Engineer: A phenylalanine on one of the target's helices sits amid a cluster of binder side chains. The target is an anti-sigma-28 factor FlgM C-terminal domain-containing protein from a Calditrichota bacterium, possibly just one domain of it, and the binder is a nanobody.

The target sequence is: MKKLISENTIEELYNSGKMRLEVDMADTIVTPQAQNSAQKLGVELVEIKTKSKVSYADKQKIINEVQKHFSGGRFSKSKIENAIHNVLAGLNDLS

The starting nanobody is: QVQLVESGGGLVQAGGSLRLSCAASRSISGFFRMGWYRQAPGKQRELVADIDILGGTNYADSVKGRFTIARDNAKNTAYLQMNSLKPEDTAVYYCNAPYDPLRGYQLWGQGTQVTVSS

Computed backbone of the complex, before any changes:
């Protein structure tokens, strides 16, 4: 479930004296009203990336498919596990 | 947004060699597979070579023994060494990188022209 940044969210930050809000756009919805309010009040919306977008179920599917692709005994368990790690890490970097 | 940029194309005489490079704007260490496709005018795009994350390679029959694919994770680059070039190798060469072993998140470069004169 994505986080919601509404006009009220911006107003509460402004009233508390906070002029900066860090937002992960892949995990957050910012309403048009919130964007307008931030511009009016001088609240800076700063885009950041904080976490993976790949769900646990998707990660498990990827693990299974990498193992299947390299099954057949040509590669050691540790080599396949390293490949899995690198694939999952690469997906996090892209998100 | 990851970008792939091909280079190394050009005009070469038959029997000559070229090395194509595909530079990625981010780390390729997690790329499950990288590959080269080519498309000649009036023809469908075809696979030339690919290389998986553990170094396994696959080549089209028409290029086996003449072309070699490699990847260099430290430089975020894949290479296609093309030797003994023939006029039939004339095409636009595209780099391709499916990220996900199943999902088909595919990146394509814009292509580099290779022209082999007889």
């Amino acid at each position: 479930m994505k986080k919601l940044i509404s006009e009220n969210t911006i107003e509460e930050l402004y009233n508390s004296g906070k002029m900066r809000l860090e937002v992960d756009m892949a995990d957050t919805i910012v309403t048009p009203q919130a964007q307008n309010s931030a511009q009016k009040l001088g609240v800076e919306l700063v885009e950041i990336k904080t976490k993976s977008k790949v769900s646990y179920a998707d990660k498990q599917k990827i693990i299974n498919e990498v193992q299947k692709h390299f099954s057949g005994g040509r590669f050691s368990k540790s080599k396949i596990e390293n490949a899995i790690h690198n694939v999952l890490a690469g997906l996090n970097d892209l998100s | 947004q990851v970008q792939l940029v091909e280079s190394g194309g050009g005009l070469v005489q038959a029997g000559g060699s070229l090395r194509l490079s595909c530079a990625a704007s981010r780390s390729i260490s997690g790329f499950f597979r990288m590959g080269w496709y080519r498309q000649a005018p009036g023809k469908q795009r075809e696979l030339v070579a690919d290389i998986d994350i553990l170094g396994g390679t696959n080549y089209a029959d028409s290029v086996k023994g003449r072309f070699t694919i490699a990847r260099d994770n430290a430089k975020n680059t894949a290479y296609l060494q093309m030797n003994s070039l023939k006029p039939e190798d004339t095409a636009v060469y595209y780099c391709n990188a499916p990220y996900d072993p199943l999902r088909g998140y595919q990146l394509w470069g814009q292509g580099t022209q290779v022209t082999v004169s007889s």

Analyst: That phenylalanine is the target's F70, with each chain numbered sequentially rather than by an antibody scheme. The binder's CDR1 and CDR2 loops gather around it, while CDR3 reaches the target's D58, I62, E65 and L94. Every structure and binding verdict here comes from computation, not experiment. Each trial is compared with the template, the best design up to that point.

Engineer: Trial 1 introduces G30Y in the binder's CDR1. What happens to binding?

Analyst: Predicted binding decreases. G30 only grazes the target's N86 and V87, and with tyrosine the complex has no reliable placement. A large ring may not fit so close to the helix, or the loop may need glycine's flexibility.

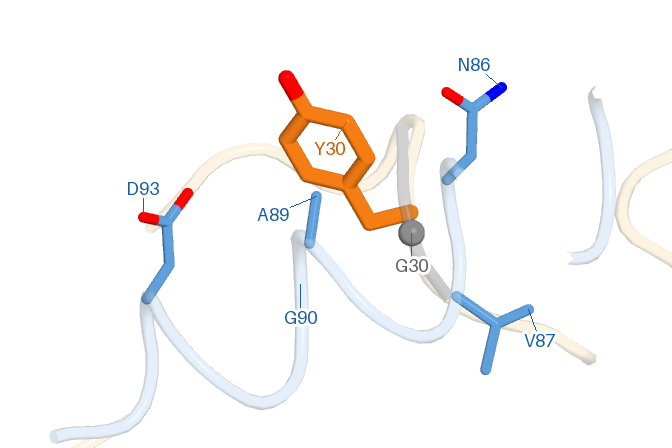
G30Y near the target's N86, V87 and G90, with the old residue gray, the new one orange and target residues blue. The close-ups each come from a single predicted structure, whose polar contacts are dashed; the discussion ignores those that don't recur across predictions.

Engineer: Is binding better after F32I, also in CDR1, or not?

Analyst: Not better; it's predicted to be worse. F32 rests against the target's V66, H69, F70 and V87, and the isoleucine variant can't be placed with confidence. Isoleucine is still hydrophobic, so this patch may want the breadth of a flat ring.

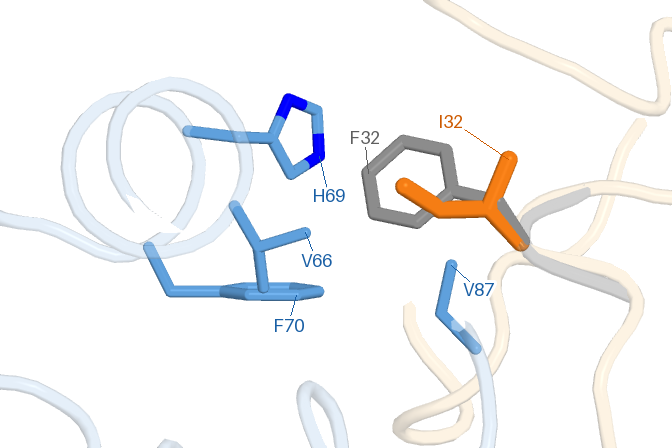
F32I laid onto the template's pose, with the target's V66, H69, F70 and V87.

Engineer: Would D52G with L54I, both in CDR2, hurt how this binder sticks to the target?

Analyst: Yes, the pair is predicted to hurt. D52 lies against the target's F70, and L54 against F70, F75 and A83. The variant's position is uncertain. One substitution removes a side chain and the other moves a branch toward the backbone, so either could loosen the fit around F70.

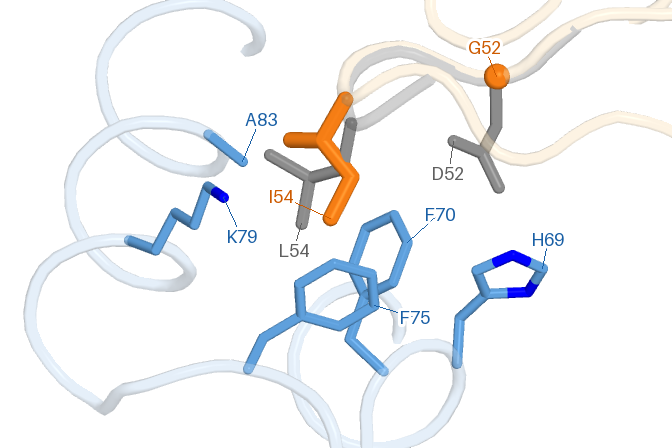
D52G and L54I laid onto the template's pose, with the target's H69, F70, F75, K79 and A83.

Engineer: Say whether S29W in CDR1 raises binding.

Analyst: It doesn't; it lowers predicted binding. S29 just brushes the target's N86, and tryptophan leaves no dependable pose. A small polar residue may suit this edge of the site better than a bulky ring.

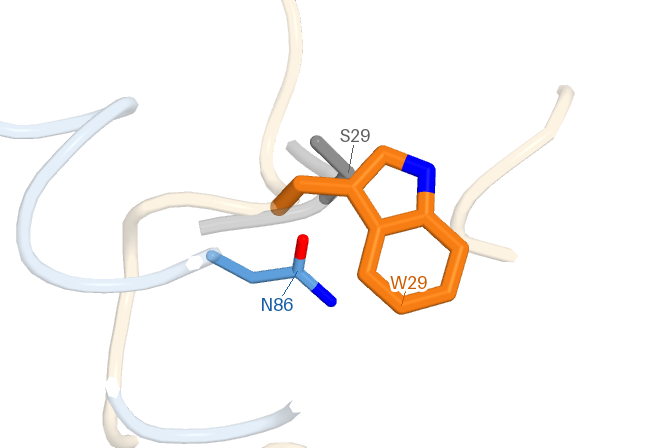
S29W beside the target's N86.

Engineer: Is binding enhanced by L54I together with Y99D in CDR3?

Analyst: No, it's diminished in the prediction. The template's L54 meets the target's F70, F75 and A83, and its Y99 meets L94. The new contacts are unresolved. Aspartate is a poor chemical partner for leucine, but I can't separate its effect from that of L54I.

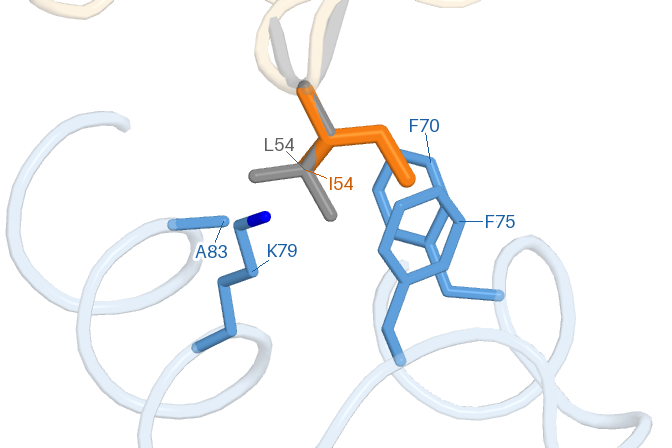
L54I laid onto the template's pose, with the target's F70, F75, K79 and A83.

Engineer: Trial 6 pairs D52G with D100E in CDR3. What happens?

Analyst: Computed binding drops. D52 lies against the target's F70 and D100 skims I62, but the variant finds no convincing pose. Glutamate keeps the charge and lengthens its reach beside a hydrophobic residue. Both trials containing D52G lose, though neither tests it alone.

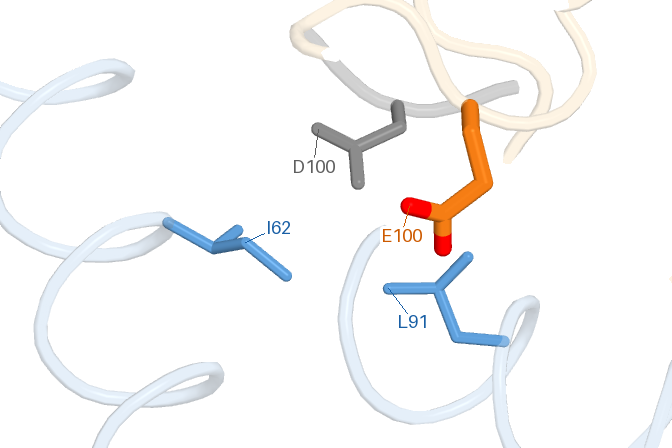
D100E laid onto the template's pose, with the target's I62 and L91.

Engineer: Is binding better after Y99N alone, or not?

Analyst: Not better; it's predicted to be about unchanged. Asparagine replaces the ring that lies on the target's L94, and the resulting pose is uncertain. The contacts don't explain the tie, though it suggests that this template depends little on the ring. We keep Y99.

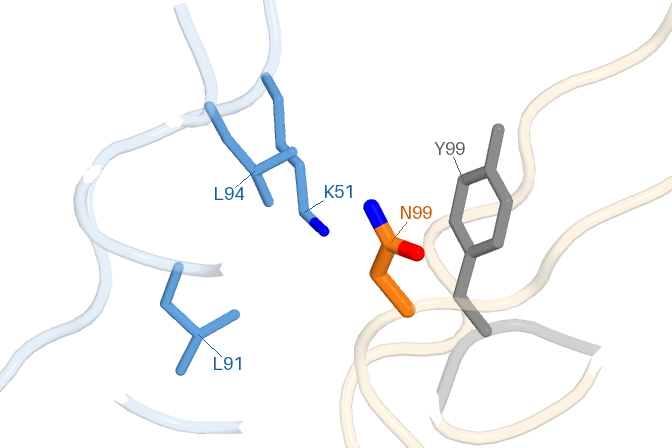
Y99N with the target's K51, L91 and L94.

Engineer: Would S29L hurt binding?

Analyst: Yes, it's expected to hurt. Serine's light touch on the target's N86 gives way to a complex with no trustworthy arrangement. Leucine and tryptophan both lose here, perhaps because larger hydrophobic side chains disturb the loop without finding a partner.

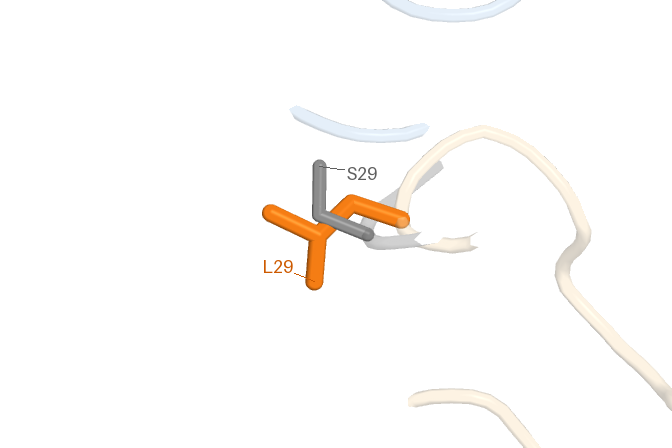
S29L laid onto the template's pose, with no target residue close enough to draw.

Engineer: Say whether R103M in CDR3 raises binding.

Analyst: It does, by a large predicted margin. R103 forms a salt bridge with the target's D58, whereas methionine makes no lasting contact. The whole pose shifts. The binder's R26 trades a hydrogen bond to the backbone of the target's D93 for a salt bridge with that residue. The binder's Y99 and Y105 gain the target's G90 and V54, respectively, while its P101 leaves I62.

Engineer: How could losing a salt bridge help?

Analyst: Exposed charge pairs often contribute little, because water competes for both partners. My inference is that this one holds the binder in a less favorable orientation. R103M joins the template.

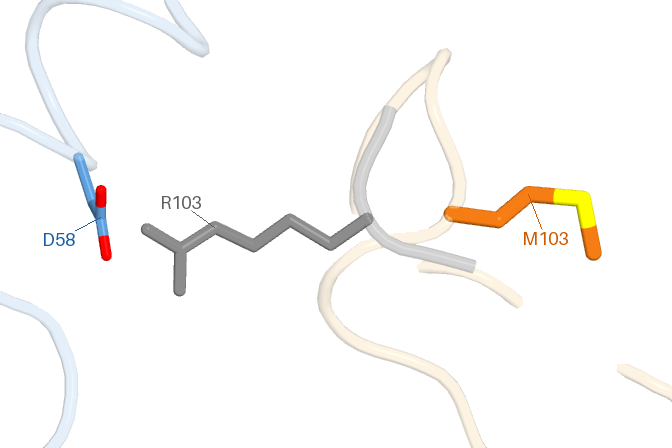
R103M with the target's D58.

Engineer: Is binding enhanced by R26K in CDR1 combined with L54V?

Analyst: No, the prediction is greatly diminished. In this template R26 pairs with the target's D93, and L54 nestles against F70, F75, K79 and A83. The variant has no reliable placement. Lysine keeps the charge but offers fewer hydrogen bonds, and valine has less reach than leucine. Either or both could be responsible.

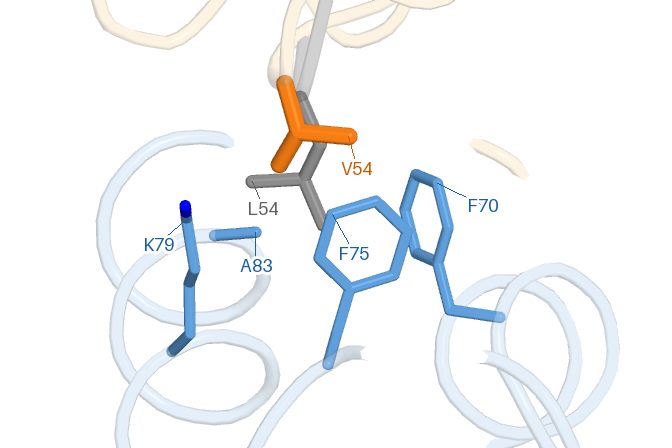
L54V laid onto the template's pose, with the target's F70, F75, K79 and A83.

Engineer: Trial 11 brings P98A and L102S into CDR3. What happens to binding?

Analyst: Predicted binding increases. L102 leans on the target's E65, whereas serine hydrogen-bonds to it, a natural match between a hydroxyl and a carboxylate. Neither proline nor alanine at 98 keeps a target contact, but removing proline could relax the loop. The credit belongs to the pair, and both are carried forward.

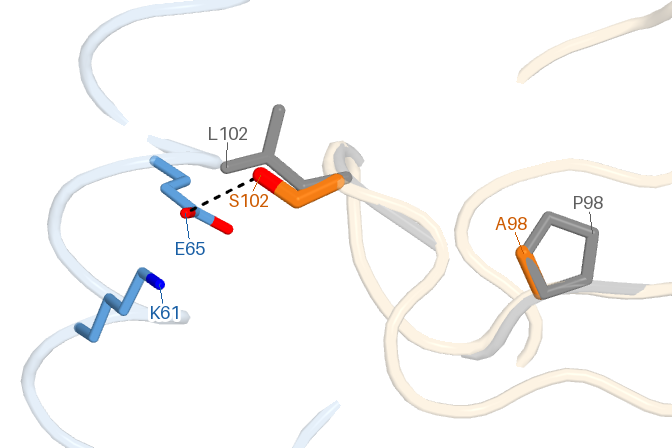
P98A and L102S, with the target's K61 and E65.

Engineer: Is binding better after G104V in the same loop, or not?

Analyst: Better, yes, as modelled. Neither residue stays in touch with the target, so the contacts offer no explanation. Valine restricts the backbone more than glycine does and might steady CDR3. It enters the template.

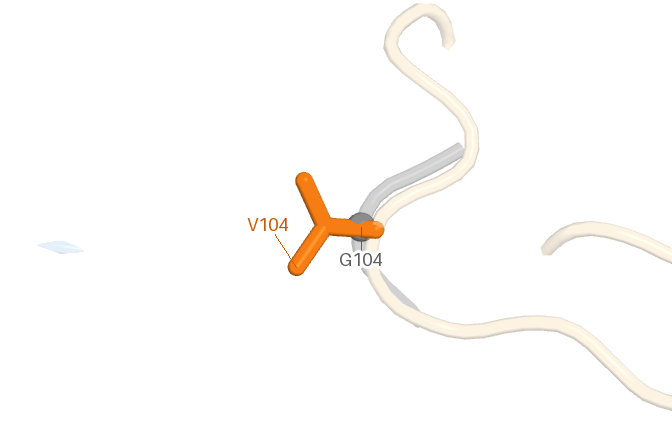
G104V, with no target residue close enough to draw.

Engineer: Would F32R hurt how the binder sticks?

Analyst: Yes, it's predicted to hurt badly. F32 covers the target's V66, H69 and F70 in this template, and with arginine the pose becomes unreliable. A flexible, charged side chain probably can't replace a ring on this largely nonpolar surface.

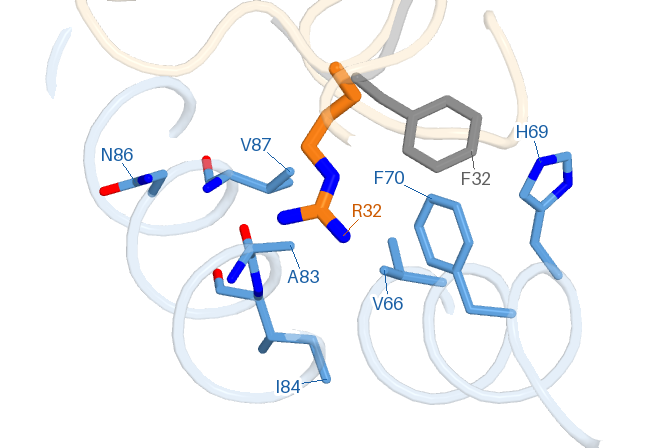
F32R laid onto the template's pose, with target residues including V66, H69, F70 and V87.

Engineer: Say whether R33F in CDR1, with G56S in CDR2, raises binding.

Analyst: It does, in the prediction. R33 hardly reaches the target's H69, while phenylalanine settles against it. G56 has no stable contact, while serine hydrogen-bonds to R74 in a target loop. The binder's F32 also regains the target's V87, and its L54 loses K79. A ring suits histidine and a hydroxyl can accept a hydrogen bond from arginine, so either substitution could contribute. Both are kept.

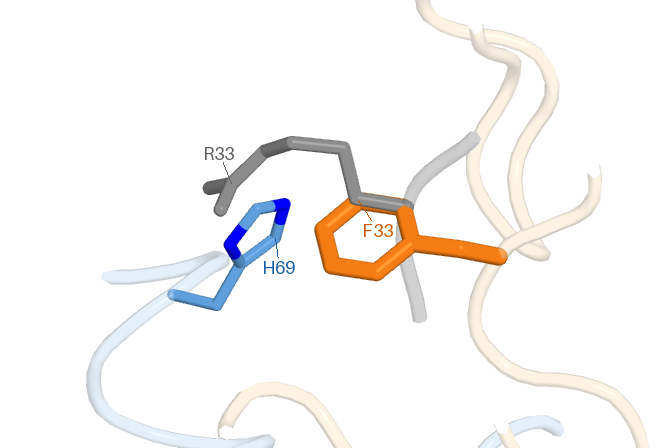
R33F beside the target's H69.

Engineer: Is binding enhanced by the F32A variant?

Analyst: No, computed binding is sharply diminished. The ring spans the target's V66, H69, F70 and V87, which a methyl group can hardly do, and no convincing pose remains. With isoleucine and arginine also losing, the position seems to need a broad aromatic surface.

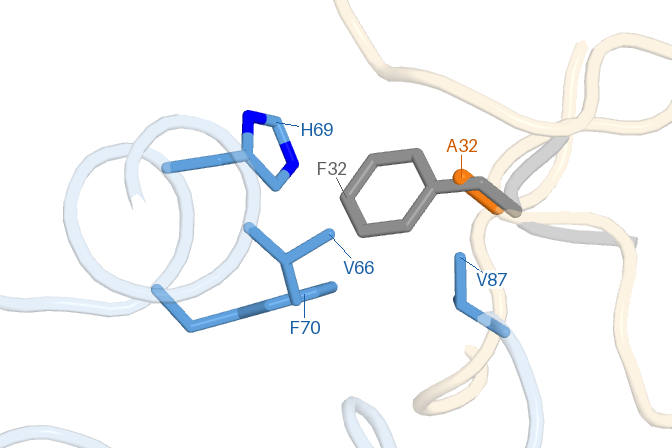
F32A with the target's V66, H69, F70 and V87.

Engineer: Trial 16 introduces L54I by itself. What happens?

Analyst: Predicted binding falls. Isoleucine keeps the target's F70 and F75 but exchanges A83 for K79, and the binder's S56 loses its hydrogen bond to the target's R74. The two side chains are isomers, which points to shape. Branching next to the backbone may seat CDR2 less well, and that would also fit the earlier losses involving isoleucine or valine here.

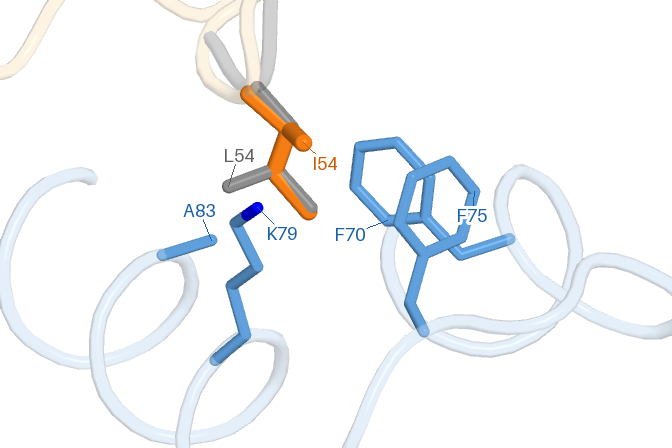
L54I with the target's F70, F75, K79 and A83.

Engineer: Is binding better after I53L with L54Y in CDR2, or not?

Analyst: No, it's predicted to be far worse. Leucine at 53 keeps isoleucine's contacts with the target's F70 and A83. Tyrosine at 54 retains F70, F75 and A83, adds K79, and hydrogen-bonds to N82 and to the backbone of K79 and A83. The S56 bond to the target's R74 disappears, however. The added contacts don't account for so large a loss. The ring may displace the loop or bury its hydroxyl at a cost, and I53L could share the blame.

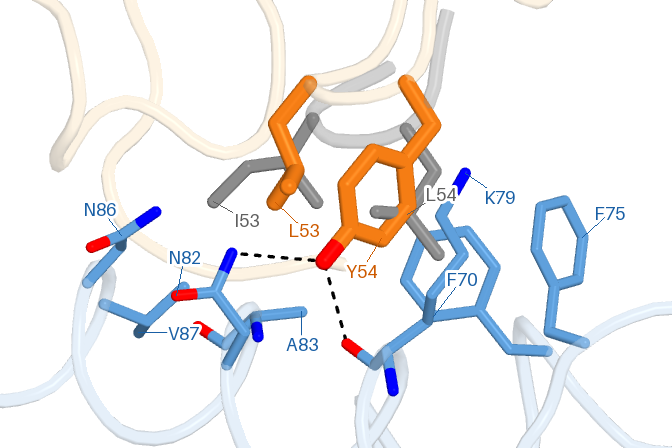
I53L and L54Y, with target residues including F70, F75, K79, N82 and A83.

Engineer: Which design comes out best overall?

Analyst: The template from trial 14, carrying R33F, G56S, P98A, L102S, R103M and G104V. Its predicted binding is far better than the starting design's, and its interface is modelled with confidence.

Its sequence is: QVQLVESGGGLVQAGGSLRLSCAASRSISGFFFMGWYRQAPGKQRELVADIDILGSTNYADSVKGRFTIARDNAKNTAYLQMNSLKPEDTAVYYCNAAYDPSMVYQLWGQGTQVTVSS

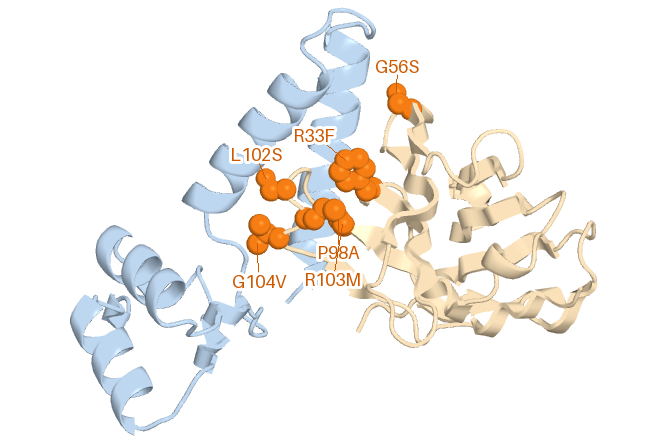
The final complex, with the target pale blue, the binder pale orange and side chains that differ from the start shown as orange spheres.

Engineer: So what does this target want from a binder?

Analyst: The predictions favor a closely fitted hydrophobic center. The binder's F32 supplies an aromatic ring for the target's V66, H69, F70 and V87, and L54 supplies leucine's particular shape for F70, F75 and A83. Those two have the strongest support. Beside them, the binder's I53 meets the target's F70 and A83, F33 rests on H69, and D52 hydrogen-bonds to H69.

In CDR3, Y99 covers the target's G90, L91 and L94, and P101 lies on E65 and V66. Y105 meets V54, I62, L91 and L94 while hydrogen-bonding to D58. At the rim, the favored design uses small hydroxyl side chains, S56 for the target's R74 and S102 for its E65, though each arrives with a second substitution. The binder's D100 touches the target's I62 but sits near the like charge of E65, a possible weak spot.

The predictions also favor methionine over arginine at binder position 103, despite the lost salt bridge, and valine over glycine at 104. They argue against bulky side chains at 29 and 30, giving up the ring at 32, and moving away from leucine at 54, even when the replacement makes more contacts.